The starting design was a 63-residue minibinder directed against a response regulator receiver domain-containing protein from Streptomyces sp. Ag82_O1-15.

Target sequence: MTATSPEGHTGLLRPEGSPVRVLIVEDEPAMAELLSTALGYEGWQTRSVGDAGTAIQAACEFGPDVVVLDMMLPHLDGPTVLRKLRTDLPGVPLLVLSATAKEDVEDRIAGLLRGEDD

Starting binder sequence: SLRKEIKELMKKMDKELRKMIDAIPDLIESRRKSDKNGEYIVEIGGFKSNKTVLRKLIEALAQ

Predicted starting complex, target first:
């Protein structure tokens, strides 16, 4: 190792001093790689998945502190993934990436959180 | 020129990525303040259009 070991950015750490863990749900490989690289540069540990079916399993295995979710996935149903994450991992914060206005996204997510499709 | 356009696009993408990166500490700290399940939704505008352009940029640079 070089003498410049863990001097990445002075980002947020877990209470025990280990890196924050970020799960990335993104079906575009180039974007997943970009996000992983950028977040890794901050000193955080990342894992990415491109599929709704594996997102929950990966979250259970990885133990993320936050989930970055690409809401408008052409090959994934973002609202369905959001609902599953809310249901199966209710204490994990979500950062939603969207091209639409924040107000529209919040309305859609609020509907999902109310369980309107009982 | 194409090279200049690529540099400008990378500046825009860096700005959007910075917004995302800056939001993550706030999301985690907000969860620590709540005893209830926190669902935090942060829109980062322009992300999808930047995603498409980023893919094209990466393909162009791989020539």
């Amino acid at each position: 190792m070089t003498a410049t070991s863990p001097e990445g950015h002075t980002g947020l750490l877990r209470p025990e001093g280990s890196p924050v863990r970020v799960l990335i749900v993104e079906d575009e490989p180039a974007m997943a790689e970009l996000l992983s690289t950028a977040l890794g540069y901050e000193g955080w540990q990342t894992r990415s998945v491109g599929d709704a079916g594996t997102a929950i399993q990966a979250a259970c295995e990885f133990g993320p502190d936050v989930v970055v979710l690409d809401m408008m996935l052409p090959h994934l149903d973002g609202p369905t993934v959001l609902r599953k994450l809310r249901t199966d991992l209710p204490g994990v914060p979500l950062l939603v990436l969207s091209a639409t206005a924040k107000e529209d996204v919040e309305d859609r997510i609020a509907g999902l959180l109310r369980g309107e499709d009982d | 020129s194409l090279r200049k356009e690529i540099k400008e696009l990378m500046k825009k993408m860096d700005k959007e990525l910075r917004k995302m990166i800056d939001a993550i500490p706030d999301l985690i700290e907000s969860r620590r303040k709540s005893d209830k399940n926190g669902e935090y939704i942060v829109e980062i505008g322009g992300f999808k259009s930047n995603k498409t352009v980023l893919r094209k940029l990466i393909e162009a640079l791989a020539q």

The binder's first helix laid L17, M20, I21, I24, L27 and I28 across a largely hydrophobic target surface that included L34, L39, W44, V66 and L95. Its strand and the following loop placed V42 and I44 against target L95 and L97. Binder E39 formed a salt bridge with target R86, and binder K51 paired with an acidic cluster made of target E26, D27 and D70. All structures here, and all judgments of whether binding rose, fell or held, were computed rather than measured. Each new design was made from the best one so far, called the parent, and every substitution was in the binder.

The first design, V42I/K48F, left computed binding about the same. Binder I42 packed against target L95 as valine had, and its backbone hydrogen-bonded to target V96 and S98. At position 48, phenylalanine met target M31 where lysine had met M72, while binder F47 lost its packing against target M31 and L97. Gains and losses may have cancelled, and the parent was kept.

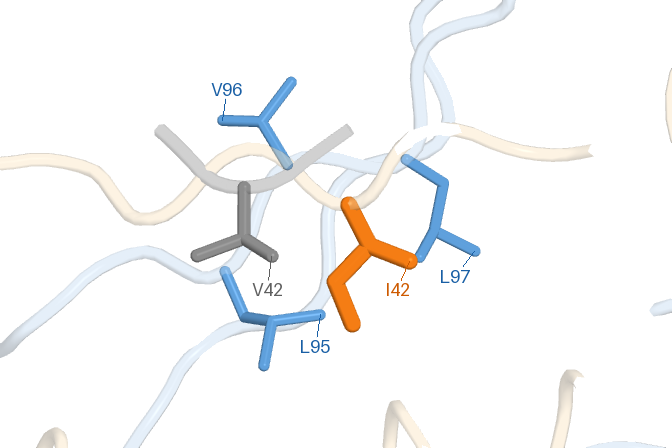
V42I beside target L95, V96 and L97, with the old binder laid onto the new pose, the old side chain gray, the new one orange and target residues blue. The close-ups each come from a single predicted structure, whose polar contacts are dashed; the text goes by what most predictions agree on, which may be fewer bonds.

N37H/E39P/F47Y was also level with the parent by the score. Histidine 37 gave up the contact with target P90, and proline 39 exchanged the salt bridge to target R86 for nonpolar contact with target L94 and I109. Tyrosine 47 retained target M31 but not D70 or L97. None of these substitutions was carried forward.

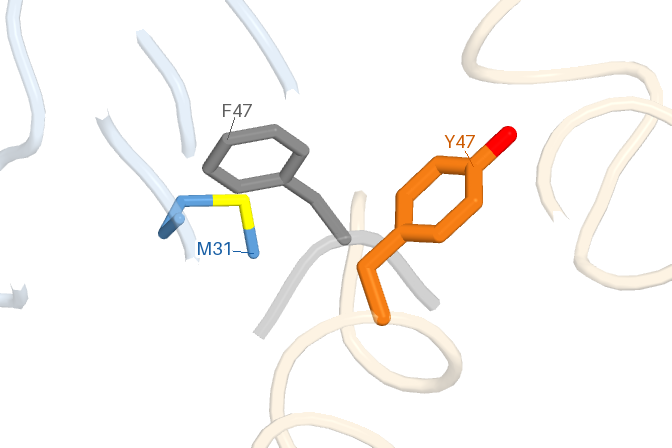
F47Y beside target M31, with the old binder laid onto the new pose.

With G38S/I44V, computed binding again held steady. Binder G38 had only grazed the target, whereas serine rested on target P93 and made a backbone hydrogen bond with L94. The shorter valine at binder position 44, however, almost lost touch with target L97, which may have offset that gain.

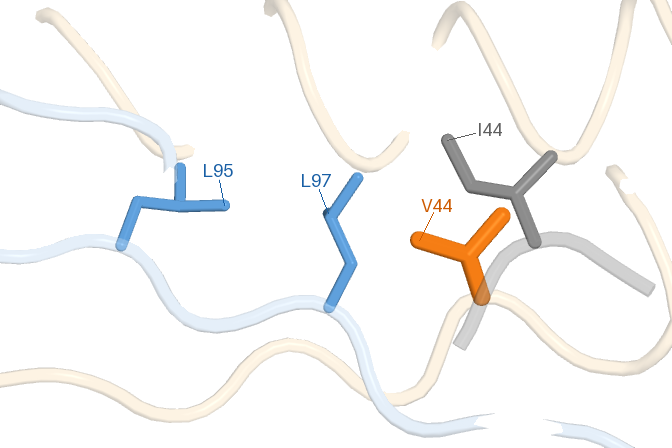
I44V beside target L95 and L97.

I24F lowered computed binding. The parent's isoleucine lay against target W44, but the variant could not be placed reliably, so its contacts are unknown. One possible explanation is that a rigid aromatic ring was too bulky for this part of the helix face.

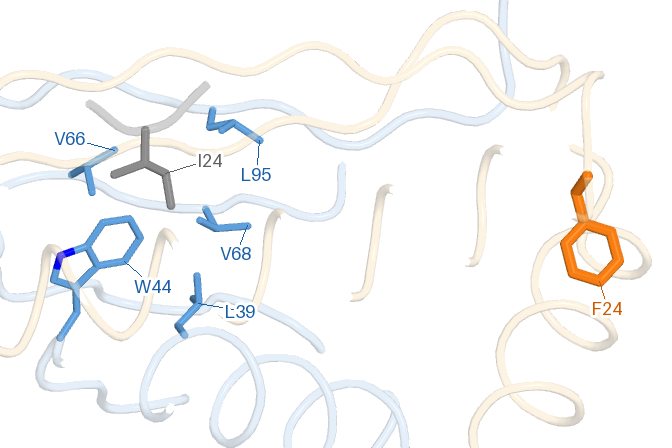
I24F among target L39, W44, V66, V68 and L95, with the variant laid onto the parent's pose.

Y40W made no appreciable difference to the score. Tyrosine had scarcely reached target L94 and L95, while tryptophan packed against target P93 and formed a backbone hydrogen bond with L94. Binder E43 also gained a hydrogen bond to target S98. The contacts do not explain why these additions brought no benefit.

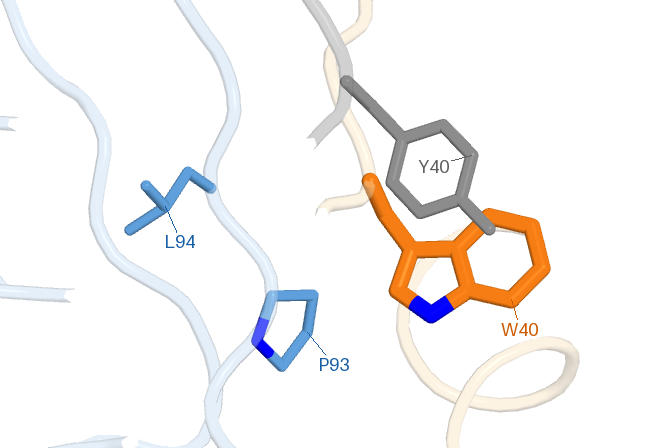
Y40W beside target P93 and L94.

I28L/R31M/E39K roughly preserved computed binding, in a shifted pose. Leucine 28 kept most of isoleucine's partners but lost target V66. Methionine 31 stayed on target P93 without arginine's hydrogen bond to the G91 backbone, and the charge reversal at 39 removed the salt bridge to target R86. New contacts between the binder's strand and target L94 may have compensated. The starting design remained the parent.

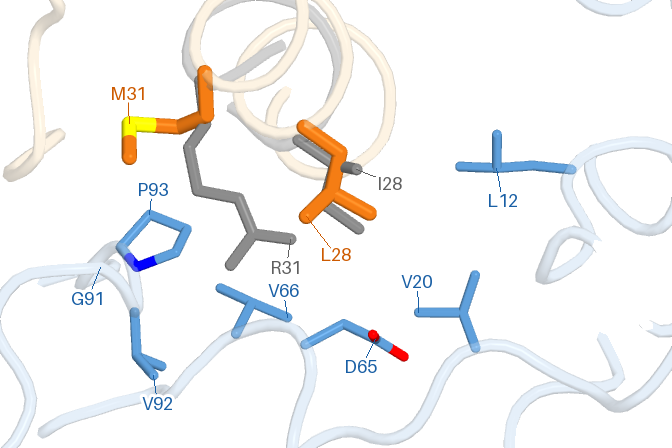
I28L and R31M with target L12, V20, D65, V66, G91, V92 and P93.

M20I/R32L/I44F raised computed binding and became the new parent. Where binder I44 had touched only target L97, phenylalanine reached target M31, L35 and L97, and its backbone hydrogen-bonded to S98. Isoleucine 20 kept methionine's contact with target L95 but traded L35 and L39 for L97. The pose shifted, and binder I24 picked up target L39 and V66. Position 32 had no stable contact before or after. A broad ring spanning methionine and leucine side chains is a plausible source of the gain, although no substitution was tested alone.

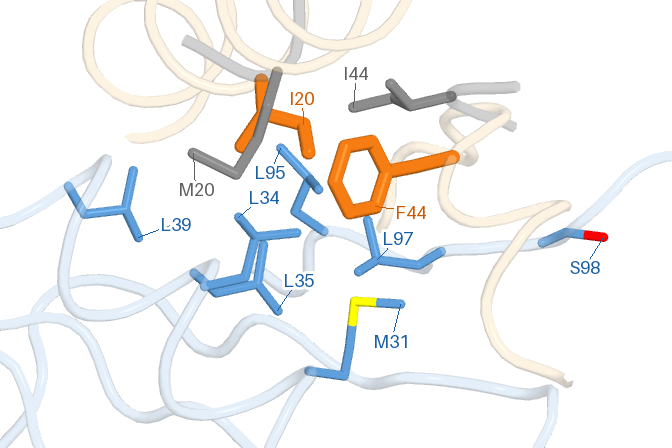
M20I and I44F with target M31, L34, L35, L39, L95, L97 and S98.

E39R/I41V/A62V was inferior to this parent by the score and yielded no dependable pose. In the parent, binder E39 paired with target R86, I41 packed against target V96, and A62 lightly brushed target Y41. Facing one arginine with another could have been unfavorable, but lysine at 39 had been tolerated in the earlier background, and either valine might have contributed to the loss.

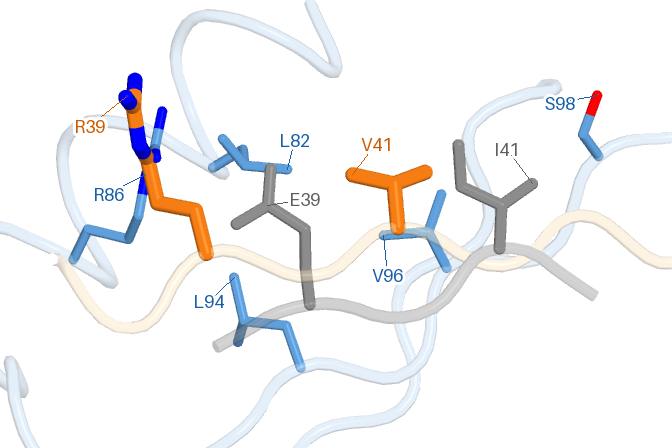
E39R and I41V near target L82, R86, L94, V96 and S98, with the variant laid onto the parent's pose.

Computed binding went up with R31K/Y40L, and both substitutions were carried forward. Leucine 40 retained the backbone hydrogen bonds that tyrosine now made with target L94 and V96, and added side-chain packing against L95. Lysine 31 lay against target G91 and P93 without arginine's hydrogen bond, while binder N37 gained one to the backbone of target P90. An aliphatic side chain may suit this leucine-rich target strand, though the two substitutions cannot be credited separately.

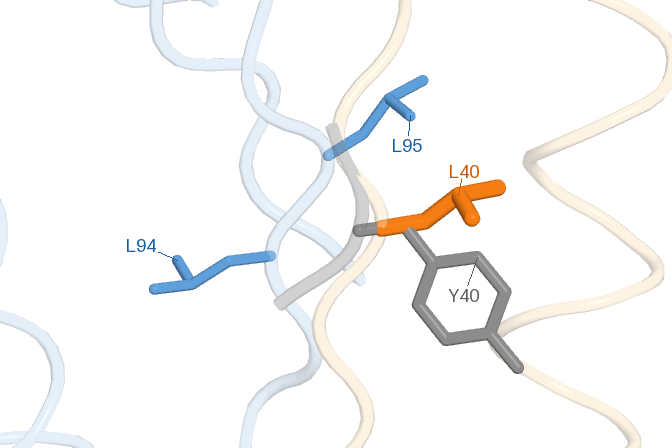
Y40L beside target L94 and L95.

L57V sent computed binding sharply down. In the parent, this leucine in the binder's third helix packed against target L112 and L113, whereas valine made only glancing contact with target L34. The pose moved, and the salt bridge from binder R18 to target E42 disappeared. Valine's shorter reach and lower helix propensity may both have mattered.

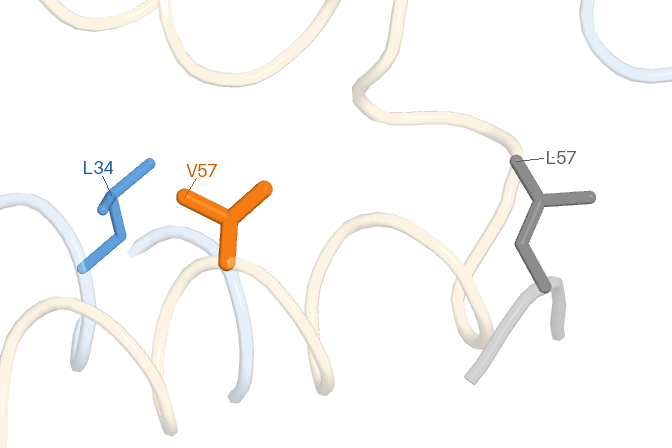
L57V beside target L34, with the old binder laid onto the new pose.

S1R/G38L/E39W was inferior by the score. Position 1 had little contact in either form, and leucine 38 kept glycine's backbone hydrogen bond to target L94. Tryptophan 39 replaced the salt bridge to target R86 with packing against target L94, E106, I109 and L113. As the pose shifted, binder R18 and N37 lost their polar links to target E42 and P90, respectively. The added hydrophobic contact apparently did not repay these losses.

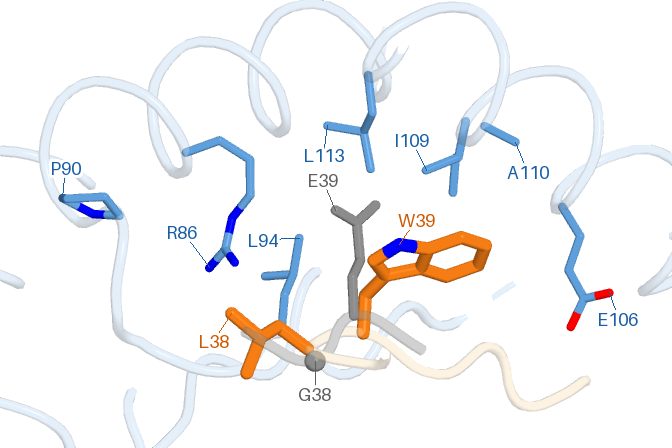
E39W and G38L near target R86, P90, L94, E106, I109 and L113, with the old binder laid onto the new pose.

K48N caused a large fall in computed binding. In this parent, binder K48 formed salt bridges with target E26 and D70 and lay along M31 and M72. Asparagine kept contact with target M72 and hydrogen-bonded to D70, but a short, neutral amide probably could not replace a positive charge among these acids. The earlier tolerance of K48F fits this reading, since the lysine had not then been engaged with the cluster.

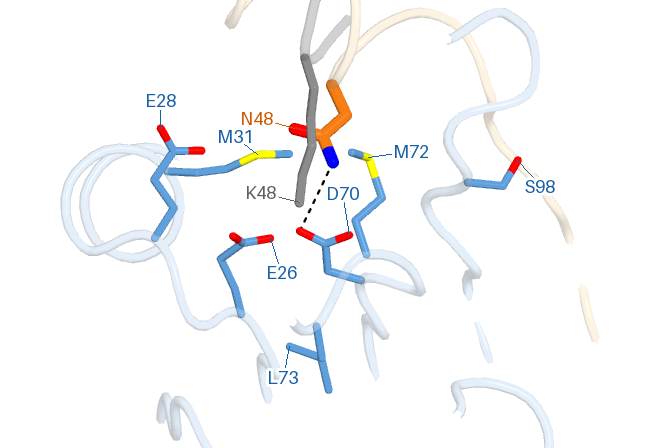
K48N with target E26, E28, M31, D70 and M72.

E43D proved far superior by the score and gave the next parent. Glutamate had packed against target A99 and T100 and hydrogen-bonded to the T100 backbone. Aspartate, one methylene shorter with the same charge, confined its packing and hydrogen bonding to target T100. The pose shifted, bringing binder L2 onto target I109 and L112 and binder E5 into a salt bridge with target R108, while binder K12 no longer sat close to that like-charged arginine. Much of the benefit may therefore have arisen away from the substitution itself.

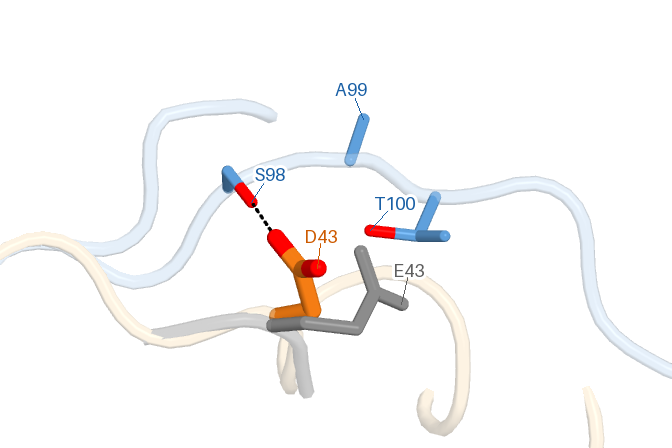
E43D beside target S98, A99 and T100.

With K48R, computed binding dropped steeply. The parent's lysine paired with target E26, D27 and D70, packed against M31 and M72, and hydrogen-bonded to the M72 backbone. Arginine made salt bridges to target E26, E28 and D70 but lost the packing and the hydrogen bond. In the altered pose, binder L2 and E5 also left their recently gained partners. Positive charge alone seemed insufficient here.

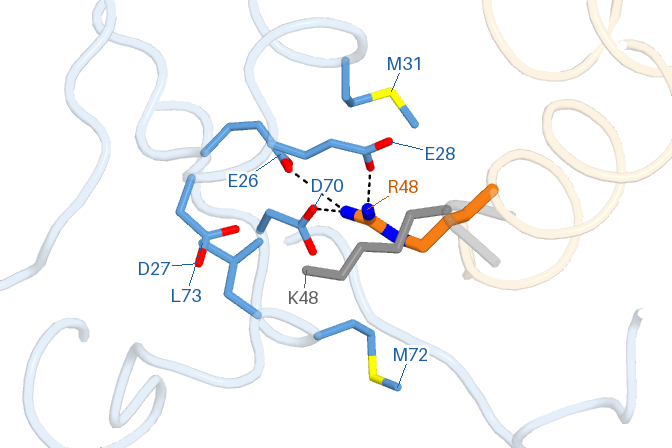
K48R with target E26, D27, E28, M31, D70 and M72.

K48R/L54V was likewise far inferior by the score. This time arginine reproduced most of lysine's contacts, apart from packing against target E28 and M31, and valine 54 touched target A30 and M31 as leucine had. Local contacts thus explained little of the fall. Binder L2 again lost target I109 and binder E5 lost target R108, suggesting that the broader guanidinium group disturbed the fit elsewhere.

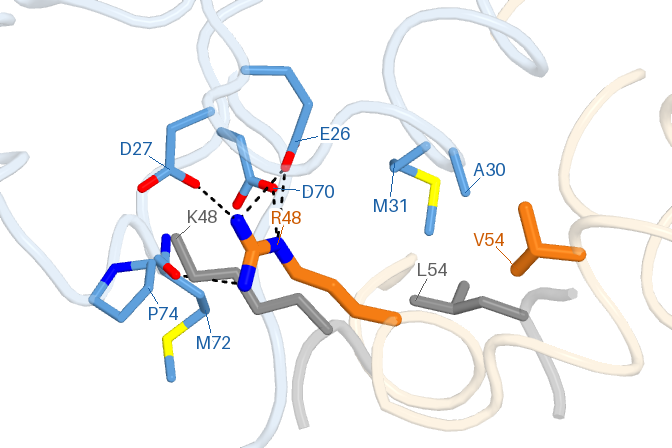
K48R and L54V with target E26, D27, A30, M31, D70 and M72.

G38V/I58R greatly reduced computed binding. Valine 38 kept the backbone bond to target L94 and added contacts with target R86 and P93. Arginine 58 gained a salt bridge to target E33 but gave up isoleucine's packing against target L34. The pose shifted, and binder L2 and E5 lost their hold on the target helix bearing R108 and I109, which may have outweighed the local gains.

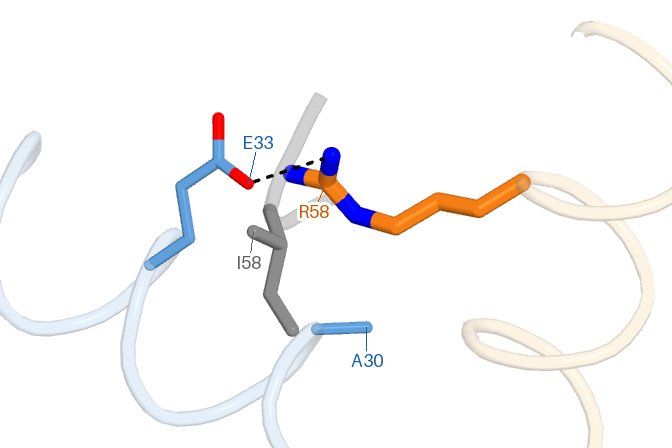
I58R beside target A30 and E33, with the old binder laid onto the new pose.

I21K/A23K/K48R was far inferior to the parent by the score, and no trustworthy pose emerged. Binder I21 had packed against target E42 and W44, and binder A23 had lain at the edge of target L95. Lysines near those hydrophobic side chains could be costly to desolvate, but K48R alone had already produced a large loss, so their share is uncertain.

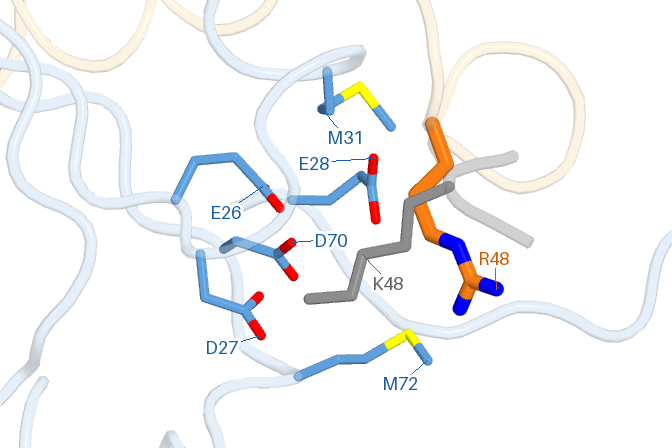
K48R near target E26, D27, E28, M31, D70 and M72, with the variant laid onto the parent's pose.

The best design overall was the parent obtained with E43D. It carried M20I/R31K/R32L/Y40L/E43D/I44F, its interface was confidently predicted, and its computed binding was far above that of the start.

Final binder sequence: SLRKEIKELMKKMDKELRKIIDAIPDLIESKLKSDKNGELIVDFGGFKSNKTVLRKLIEALAQ

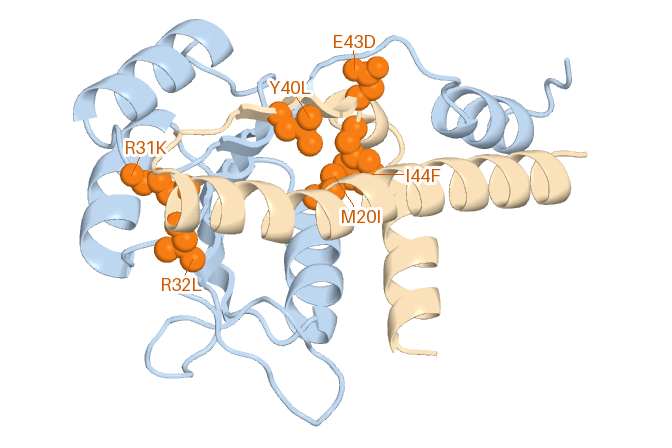
The final complex, with the target pale blue, the binder pale orange and the side chains that differ from the start shown as orange spheres.

Taken together, the predictions favored a binder that covered the target's hydrophobic face with aliphatic side chains at positions 17, 20, 21, 24, 27 and 28, and paired its backbone with the target strand from L94 to S98. The favored combinations included leucine at binder position 40 and phenylalanine at 44, the latter spanning target M31 and L97. Single substitutions gave the clearest preferences: aspartate at 43 beside target T100, lysine at 48 once it engaged target E26, D27 and D70, and leucine over valine at 57. The best pose also held binder L2 against target I109 and binder E5 against target R108. The predictions disfavored phenylalanine at 24 and asparagine or arginine at 48 and, less certainly, combinations that placed charges at 21, 23 or 58 or replaced binder E39 in the improved parents. Added local contacts did not raise computed binding when they came at the expense of the contacts made by binder L2 and E5.